# Side-chain chemistry at a nanobody interface with a rhodanese domain

A site that mixes hydrocarbon with charge poses a double problem: a binder must cover the nonpolar surface while compensating the polar groups that it strips of water. The target here, a rhodanese domain-containing protein from Silvanigrellales, presents such a site, with leucines and aromatic rings lying among glutamates, arginines and asparagines on helices and adjoining loops.

Target sequence: MKKSEITIDEFALLKERNAKILIVDVREEWEYEVAHLPQSFLLTEKNFEQTVANSKNVECVIVVCHHGLRSMNATLYLRENGVGNARSLKGGIDAYSAKLDNSVPRY

Starting nanobody: QLQLVESGGGLVQAGGSLRLSCTASGSADSMGWFRQGPGKEREFVAYINWNGTITYYADSVKGRFTISRDNAKNTLYLQMNSLKSEDTAVYYCAALNRRSIHSGVWGKGTRVTVSS

Folding the sequences together gives this model.
């Protein structure tokens, strides 16, 4: 079984080498509007099937929430539904903001 | 909005067993248990899919904990055996489906204390 989590450091290495990835946000819409990772999109019922299809064309699907907890359940759900390359971002957007990109607001 | 209510927590001696329940106000595709010990961040415990055929466990609980569900009652269970002091935590139920995938629903938690 592929590892279900990815650390901030591992994520940074993917971005540095321009790996082909999807970044899906599993928070509420208002949270996404307040702050989100660059190039991420909110995962919804309407885009779920397209996300599954698109996942086959990328190295990894990074699943994010605020602190990395909600995204674990979502990651396992995505894997069950055909996204075998889903990994939960440990520490979520809060850790991303603190460690990689201070321009993303913390709340 | 889906609501979750945990129950079954309490005081138990090390080596003992306890069964937690979580009742949902409606159906969910997947459900899971999380926990937060004193002074620690909340951590994943276990996951179960909609019909119970796929489960996942944190390494720290494998072989000791069993997640299960009864969809007729919209209820999730966690059977905890061979309990250790490090299992002391507030246990939270979580639920997910496609309509709520981005809204994440948790209960208020139930406290488990494992005494030596």
């Amino acid at each position: 079984m592929k590892k279900s989590e990815i650390t901030i450091d591992e994520f940074a290495l993917l971005k540095e080498r321009n790996a082909k990835i999807l970044i899906v946000d599993v928070r509420e819409e208002w949270e996404y509007e307040v702050a989100h990772l660059p190039q991420s999109f909110l995962l919804t019922e309407k885009n779920f099937e397209q996300t599954v299809a698109n996942s086959k064309n990328v190295e990894c699907v990074i699943v994010v929430c605020h602190h990395g907890l909600r995204s674990m359940n979502a990651t396992l759900y995505l894997r069950e539904n055909g996204v075998g390359n889903a990994r939960s971002l440990k520490g979520g957007i809060d850790a991303y903001s603190a460690k990689l990109d201070n321009s993303v607001p913390r709340y | 909005q889906l609501q979750l209510v945990e129950s079954g927590g309490g005081l138990v001696q090390a080596g003992g067993s306890l069964r937690l329940s979580c009742t949902a106000s409606g159906s969910a595709d997947s459900m899971g248990w999380f926990r937060q010990g004193p002074g620690k961040e909340r951590e994943f415990v276990a996951y179960i899919n909609w019909n119970g055929t796929i489960t996942y466990y944190a390494d720290s609980v494998k072989g000791r904990f069993t997640i299960s569900r009864d969809n007729a009652k919209n209820t999730l269970y966690l059977q905890m055996n061979s309990l250790k002091s490090e299992d002391t935590a507030v246990y939270y139920c979580a639920a997910l489906n496609r309509r709520s995938i981005h809204s994440g629903v948790w209960g208020k938690g139930t406290r488990v204390t494992v005494s030596s």

All structures, and all gains, losses and ties in binding, are computed rather than measured. Numbering is sequential along each chain and follows no antibody scheme. Residues belong to the binder unless labelled as the target's. Each trial is compared with the reference, the best design at that point.

## The helical face and the edge of CDR3

In trial 1, grafting G32A/Y47W onto the starting design improves its predicted grip. At the start of CDR2, Y47 lies against target L76 and hydrogen-bonds to target E80. W47 touches both, but gives its hydrogen bond to target N73, which also gains a bond from S30. A32, like the glycine, only grazes that asparagine. The indole may suit this partly polar patch, although its effect is not separated from that of A32. Both mutations are kept.

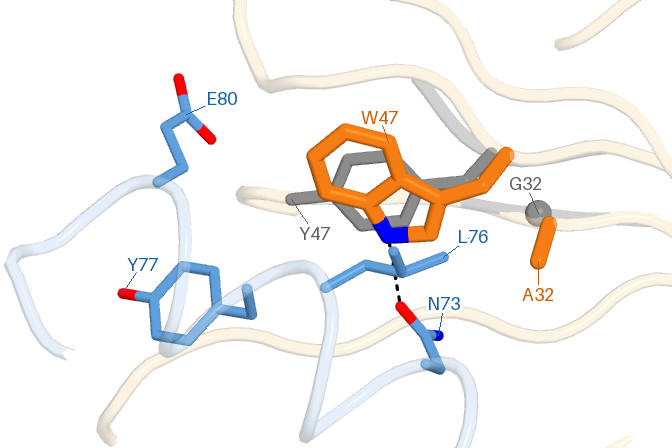
Y47W and G32A near target N73, L76, Y77 and E80, with old side chains gray, new ones orange and target residues blue. The close-ups each come from a single predicted structure, whose polar contacts are dashed; the text follows the consensus of the predictions, so the two can differ.

Trial 2 makes H102G/G104T in CDR3, and the expected effect on affinity is beneficial. H102 rests on target V26, R27 and E28, with a main-chain hydrogen bond to the last; glycine only skims this loop. T104 settles against target R70, and R98 gains a hydrogen bond to target Y77 as D29 loses one. Added threonine contact or a freer backbone may outweigh the losses. The pair is carried forward.

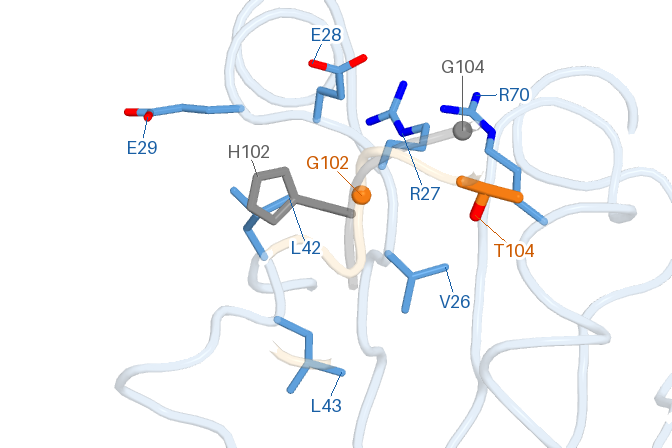
H102G and G104T with target V26, R27, E28, L43 and R70.

Trial 3 considers D29F/W47L, which is predicted to worsen binding greatly. In the reference, D29 of CDR1 touches target Y77, while W47 spans target N73, L76, Y77 and E80. The variant cannot be placed reliably, so its contacts are unknown. Leucine lacks the indole's breadth and hydrogen-bond donor, but either mutation could be responsible.

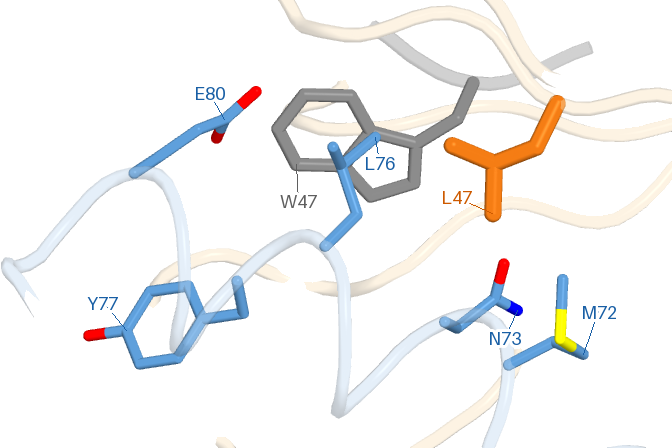
W47L beside target M72, N73, L76, Y77 and E80.

With Y56V/S103K on the binder in trial 4, modelled binding rises. Just beyond CDR2, valine keeps the tyrosine's contact with target L76 and gives up target M1. In CDR3, K103 lies along target E28, which serine scarcely reaches. A long, positive side chain plausibly suits that glutamate, though the valine may also contribute. This design becomes the reference.

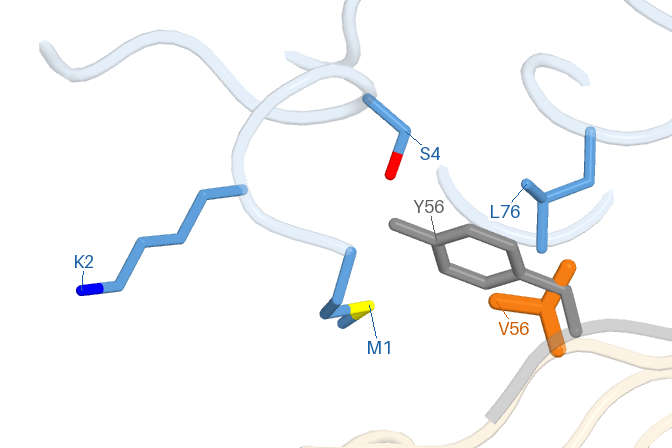
Y56V with target M1, K2, S4 and L76.

In trial 5, introducing D29G/W47L sharply loosens the predicted grip. No dependable arrangement emerges to show what replaces the contact of D29 with target Y77, or those of W47 with target N73 and L76. W47L is shared with trial 3, which casts suspicion on the leucine, but both variants also remove D29.

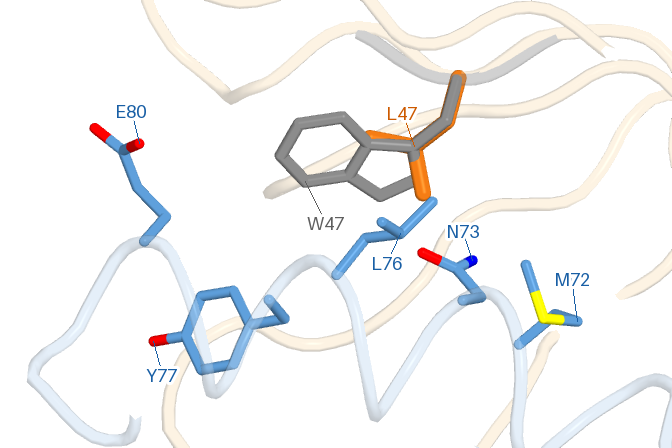
W47L, with the variant laid onto the earlier design's pose, near target N73, L76, Y77 and E80.

## CDR3 and the charged rim

The computed effect of S30H/L96W on affinity, in trial 6, is strongly detrimental. H30 leans on target Y77 in place of the serine's hydrogen bond to target N73. L96 fits against target N73, A74 and Y77, whereas W96 retains only the asparagine. R98 also loses its salt bridge to target E49, suggesting that the added bulk disturbs neighbouring side chains.

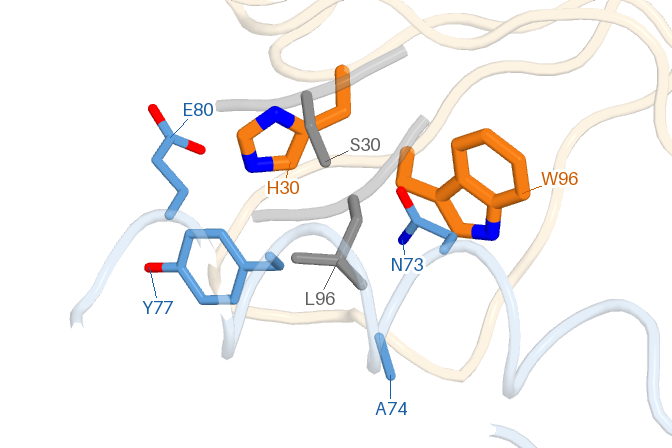
L96W and S30H against target N73, A74, Y77 and E80.

Trial 7 examines R99Y, which is expected to weaken binding substantially. Both side chains contact target E45, and D29 even gains a hydrogen bond to target Y77, so the contacts alone do not explain the drop. One possibility is that the arginine's charge attracts this acidic rim without forming a salt bridge.

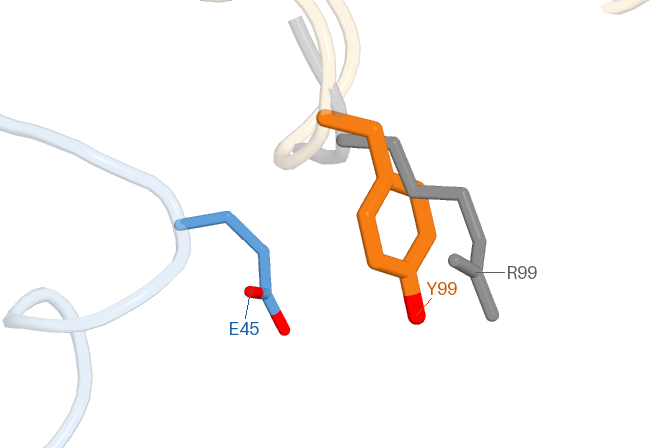
R99Y beside target E45.

With T104D in trial 8, predicted binding is about level with the reference. Aspartate preserves the contact with target R70 and adds a salt bridge to it, while G102 gains a main-chain hydrogen bond to target V26. The cost of desolvating a carboxylate may cancel these additions. T104 stays.

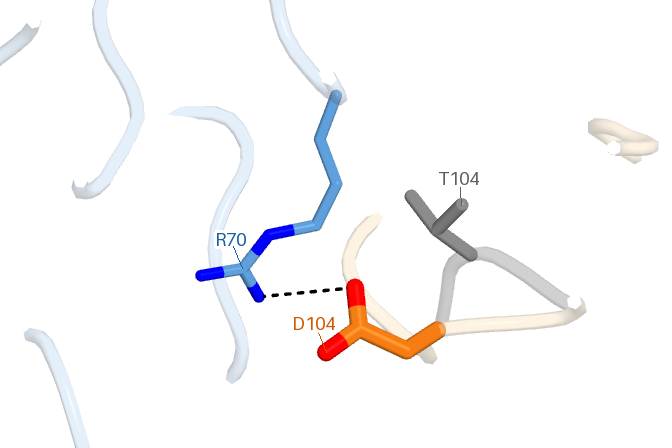
T104D beside target R70.

In trial 9, adding L96I/G102Y loosens the modelled grip. Y102 reaches target L43 and T44, beyond the loop that glycine skims. I96 lacks the leucine's contact with target A74, and both S30 and W47 lose their hydrogen bonds to target N73, although T104 gains one. Either the altered branching or the new ring could be shifting the fit on the helix.

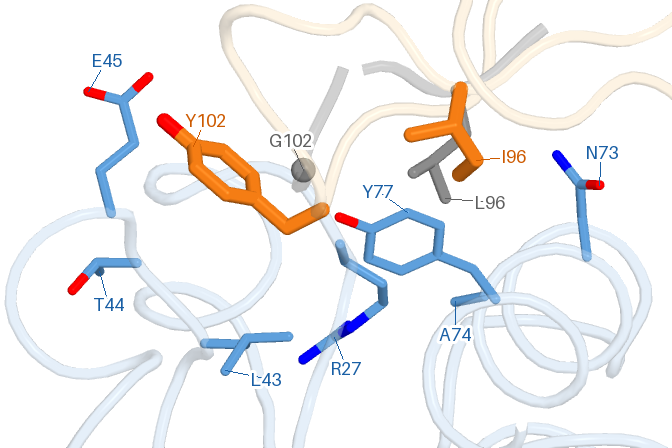
G102Y and L96I with target L43, T44, N73, A74 and Y77.

For N51S/G102F in trial 10, the expected effect on affinity is highly unfavorable. Position 51 in CDR2 has no persistent target contact as either residue. F102 meets target L43 and F48, already partners of I101, while I101 loses target V26 and R99 loses target E45. The ring may crowd its neighbours, though an indirect effect of S51 remains possible.

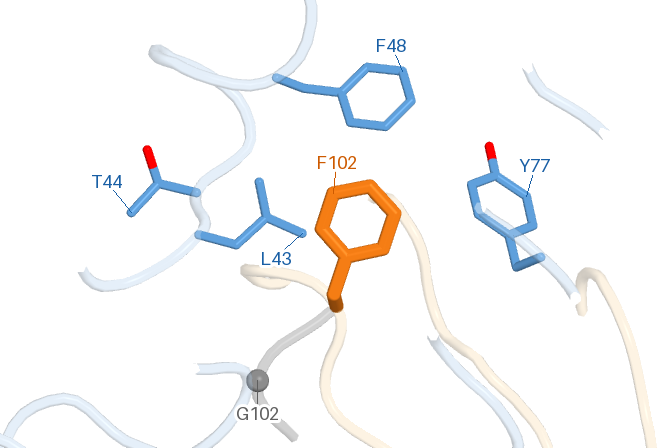
G102F, with the old binder laid onto the new pose, near target L43, T44, F48 and Y77.

Trial 11 takes G102F/K103Y, which is predicted to impair binding severely. F102 again reaches target L43 and F48, but Y103 only brushes target E28, where lysine sits closely. L96 loses target N73 and A74, and the salt bridge from R98 to target E49 disappears. The new aromatic contact apparently fails to repay the lost charge and packing.

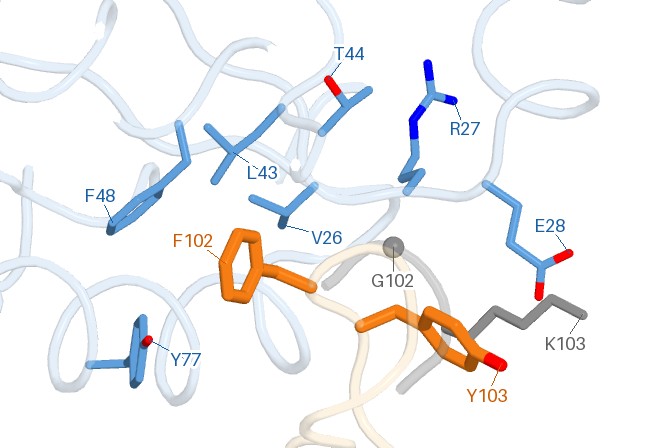
G102F and K103Y with target V26, E28, L43 and F48.

## The helix flanks and the hydrophobic patch

With D29Y/V56N in trial 12, computed binding falls far below the reference. D29 and V56 ordinarily touch target Y77 and L76, respectively, but the variant's placement is too uncertain to assign contacts. An amide is probably a poorer neighbour for leucine than valine is. Every replacement of D29 accompanies a large predicted loss, yet none is tested alone.

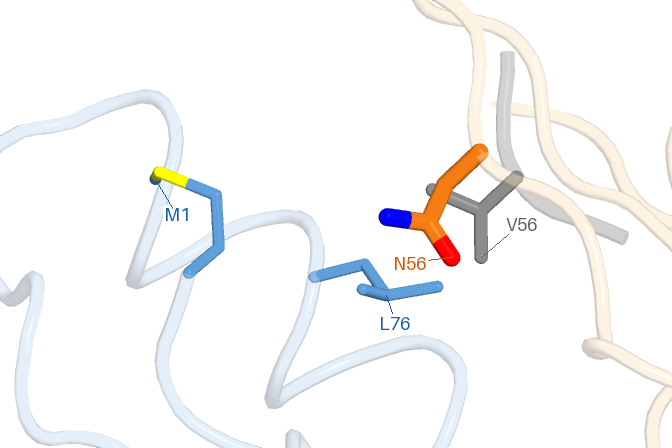
V56N near target M1 and L76.

In trial 13, grafting S30L/I101W onto the reference greatly weakens its predicted hold. Leucine cannot reproduce the hydrogen bond from S30 to target N73, and tryptophan may be too large for the patch of target V26, L43 and F48 that I101 occupies. Both explanations are tentative, since the variant yields no trustworthy complex.

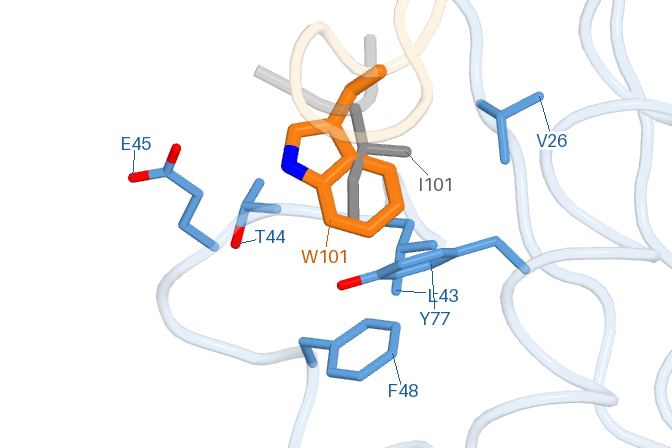
I101W among target V26, L43, F48 and Y77.

The modelled effect of R98H/R99K in trial 14 is markedly detrimental. R98 lies across target F48 and Y77 and forms a salt bridge with target E49; histidine makes no lasting contact. K99 keeps a positive charge but hardly reaches target E45, the arginine's partner. Reach as well as charge may therefore matter in this part of CDR3.

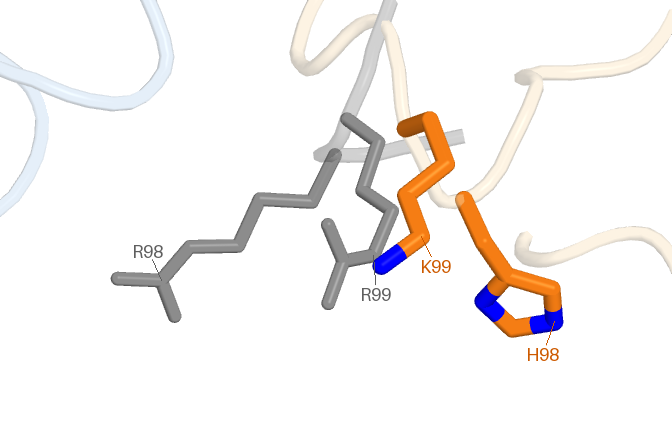
R98H and R99K, with the old binder laid onto the new pose and no target residue near enough to be drawn.

## Target N73 and the adjoining loops

Trial 15 considers the double reversion W47Y/G102H, which is expected to worsen binding greatly. Y47 recovers its hydrogen bond to target E80, and H102 its main-chain bond to target E28. However, the bonds from positions 30 and 47 to target N73 vanish, as does the contact of I101 with target V26. Together with trial 1, this suggests that bonding to the asparagine is the more valuable arrangement, although neither reversion is isolated.

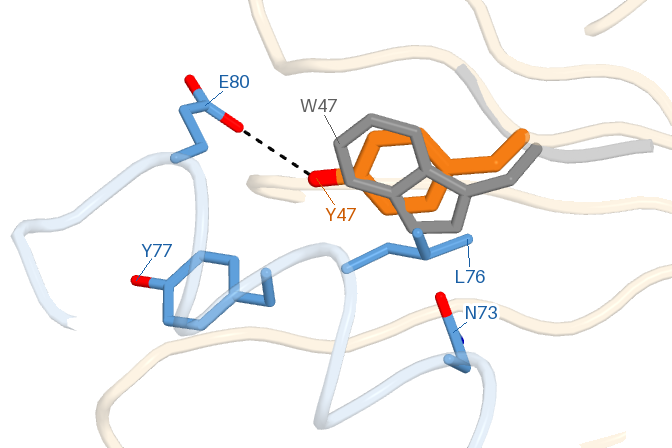
W47Y against target N73, L76, Y77 and E80.

With A94N on the binder in trial 16, predicted binding is up on the reference, which still dates from trial 4. At the base of CDR3, alanine is only in glancing contact with target N73. Asparagine extends far enough to form a hydrogen bond, with no accompanying loss of contacts. The gain belongs to this mutation and probably reflects better pairing of the target's amide. N94 is retained.

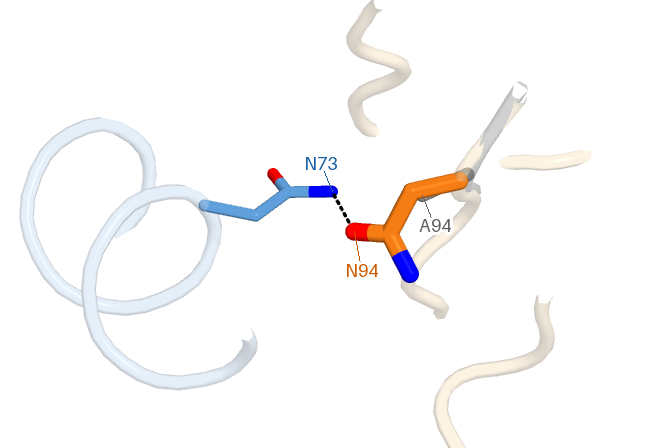
A94N beside target N73.

In trial 17, introducing I101V/G102R loosens the computed grip. V101 keeps target L43 and F48 but exchanges target V26 for target Y77. Unlike glycine, R102 presses against target V26 and L43 and hydrogen-bonds to the latter's backbone. Elsewhere, N49, L96 and R98 lose target E80, A74 and F48, respectively, so contact with the loops seems to come at the expense of the helices. The reference stands.

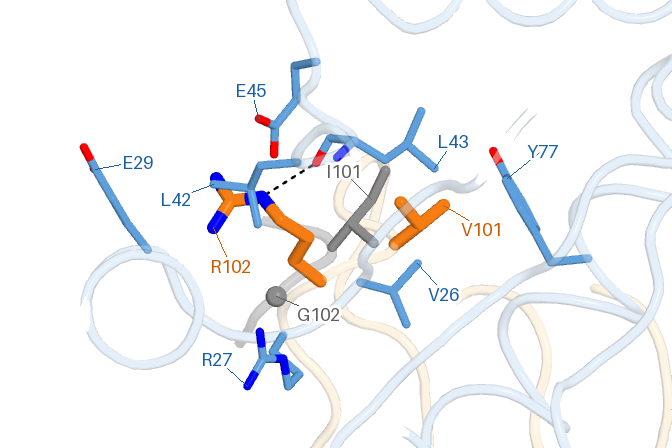
G102R and I101V with target V26, R27, L43, E45 and Y77.

## The assembled interface

The best design overall comes from trial 16 and carries G32A/Y47W/Y56V/A94N/H102G/S103K/G104T. It is predicted to bind far better than the starting nanobody, and its interface is modelled with confidence.

Final sequence: QLQLVESGGGLVQAGGSLRLSCTASGSADSMAWFRQGPGKEREFVAWINWNGTITVYADSVKGRFTISRDNAKNTLYLQMNSLKSEDTAVYYCNALNRRSIGKTVWGKGTRVTVSS

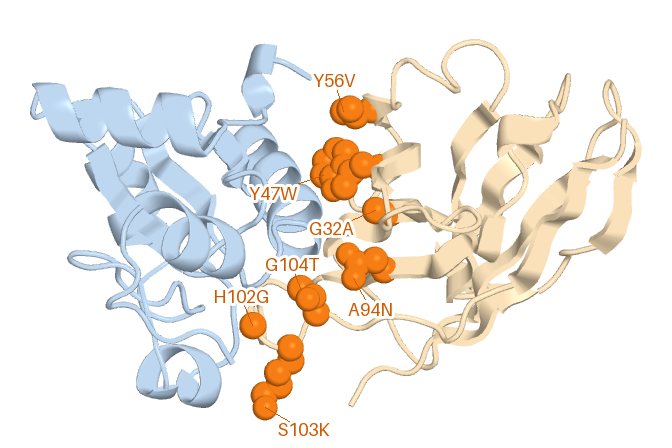
The whole final complex, with the target pale blue, the binder pale orange and side chains that differ from the start as orange spheres.

The predictions favor a binder that surrounds target N73 with hydrogen-bond partners, here S30, W47 and N94, and covers the nearby helix with nonpolar surface. F44, W47 and V56 meet target L76, while L96 fits against target A74 and Y77. F34, R42 and W106 cover target L69, although these positions, like F44, are untested.

Along CDR3, the preferred pattern is a medium-sized aliphatic residue at 101 for target V26, L43 and F48, followed by glycine at 102. Long, positive side chains face the acidic rim: R98 at target E49, R99 at target E45 and K103 at target E28. Threonine and aspartate serve about equally at 104, so an added salt bridge need not improve predicted affinity.

The predictions disfavor tyrosine at 99 and, on the less specific evidence of paired mutations, replacing D29, S30, W47 or R98, placing tryptophan at 96 or 101, or putting a large side chain at 102. They favor new contacts that leave the polar network around target N73 and the neighbouring packing intact.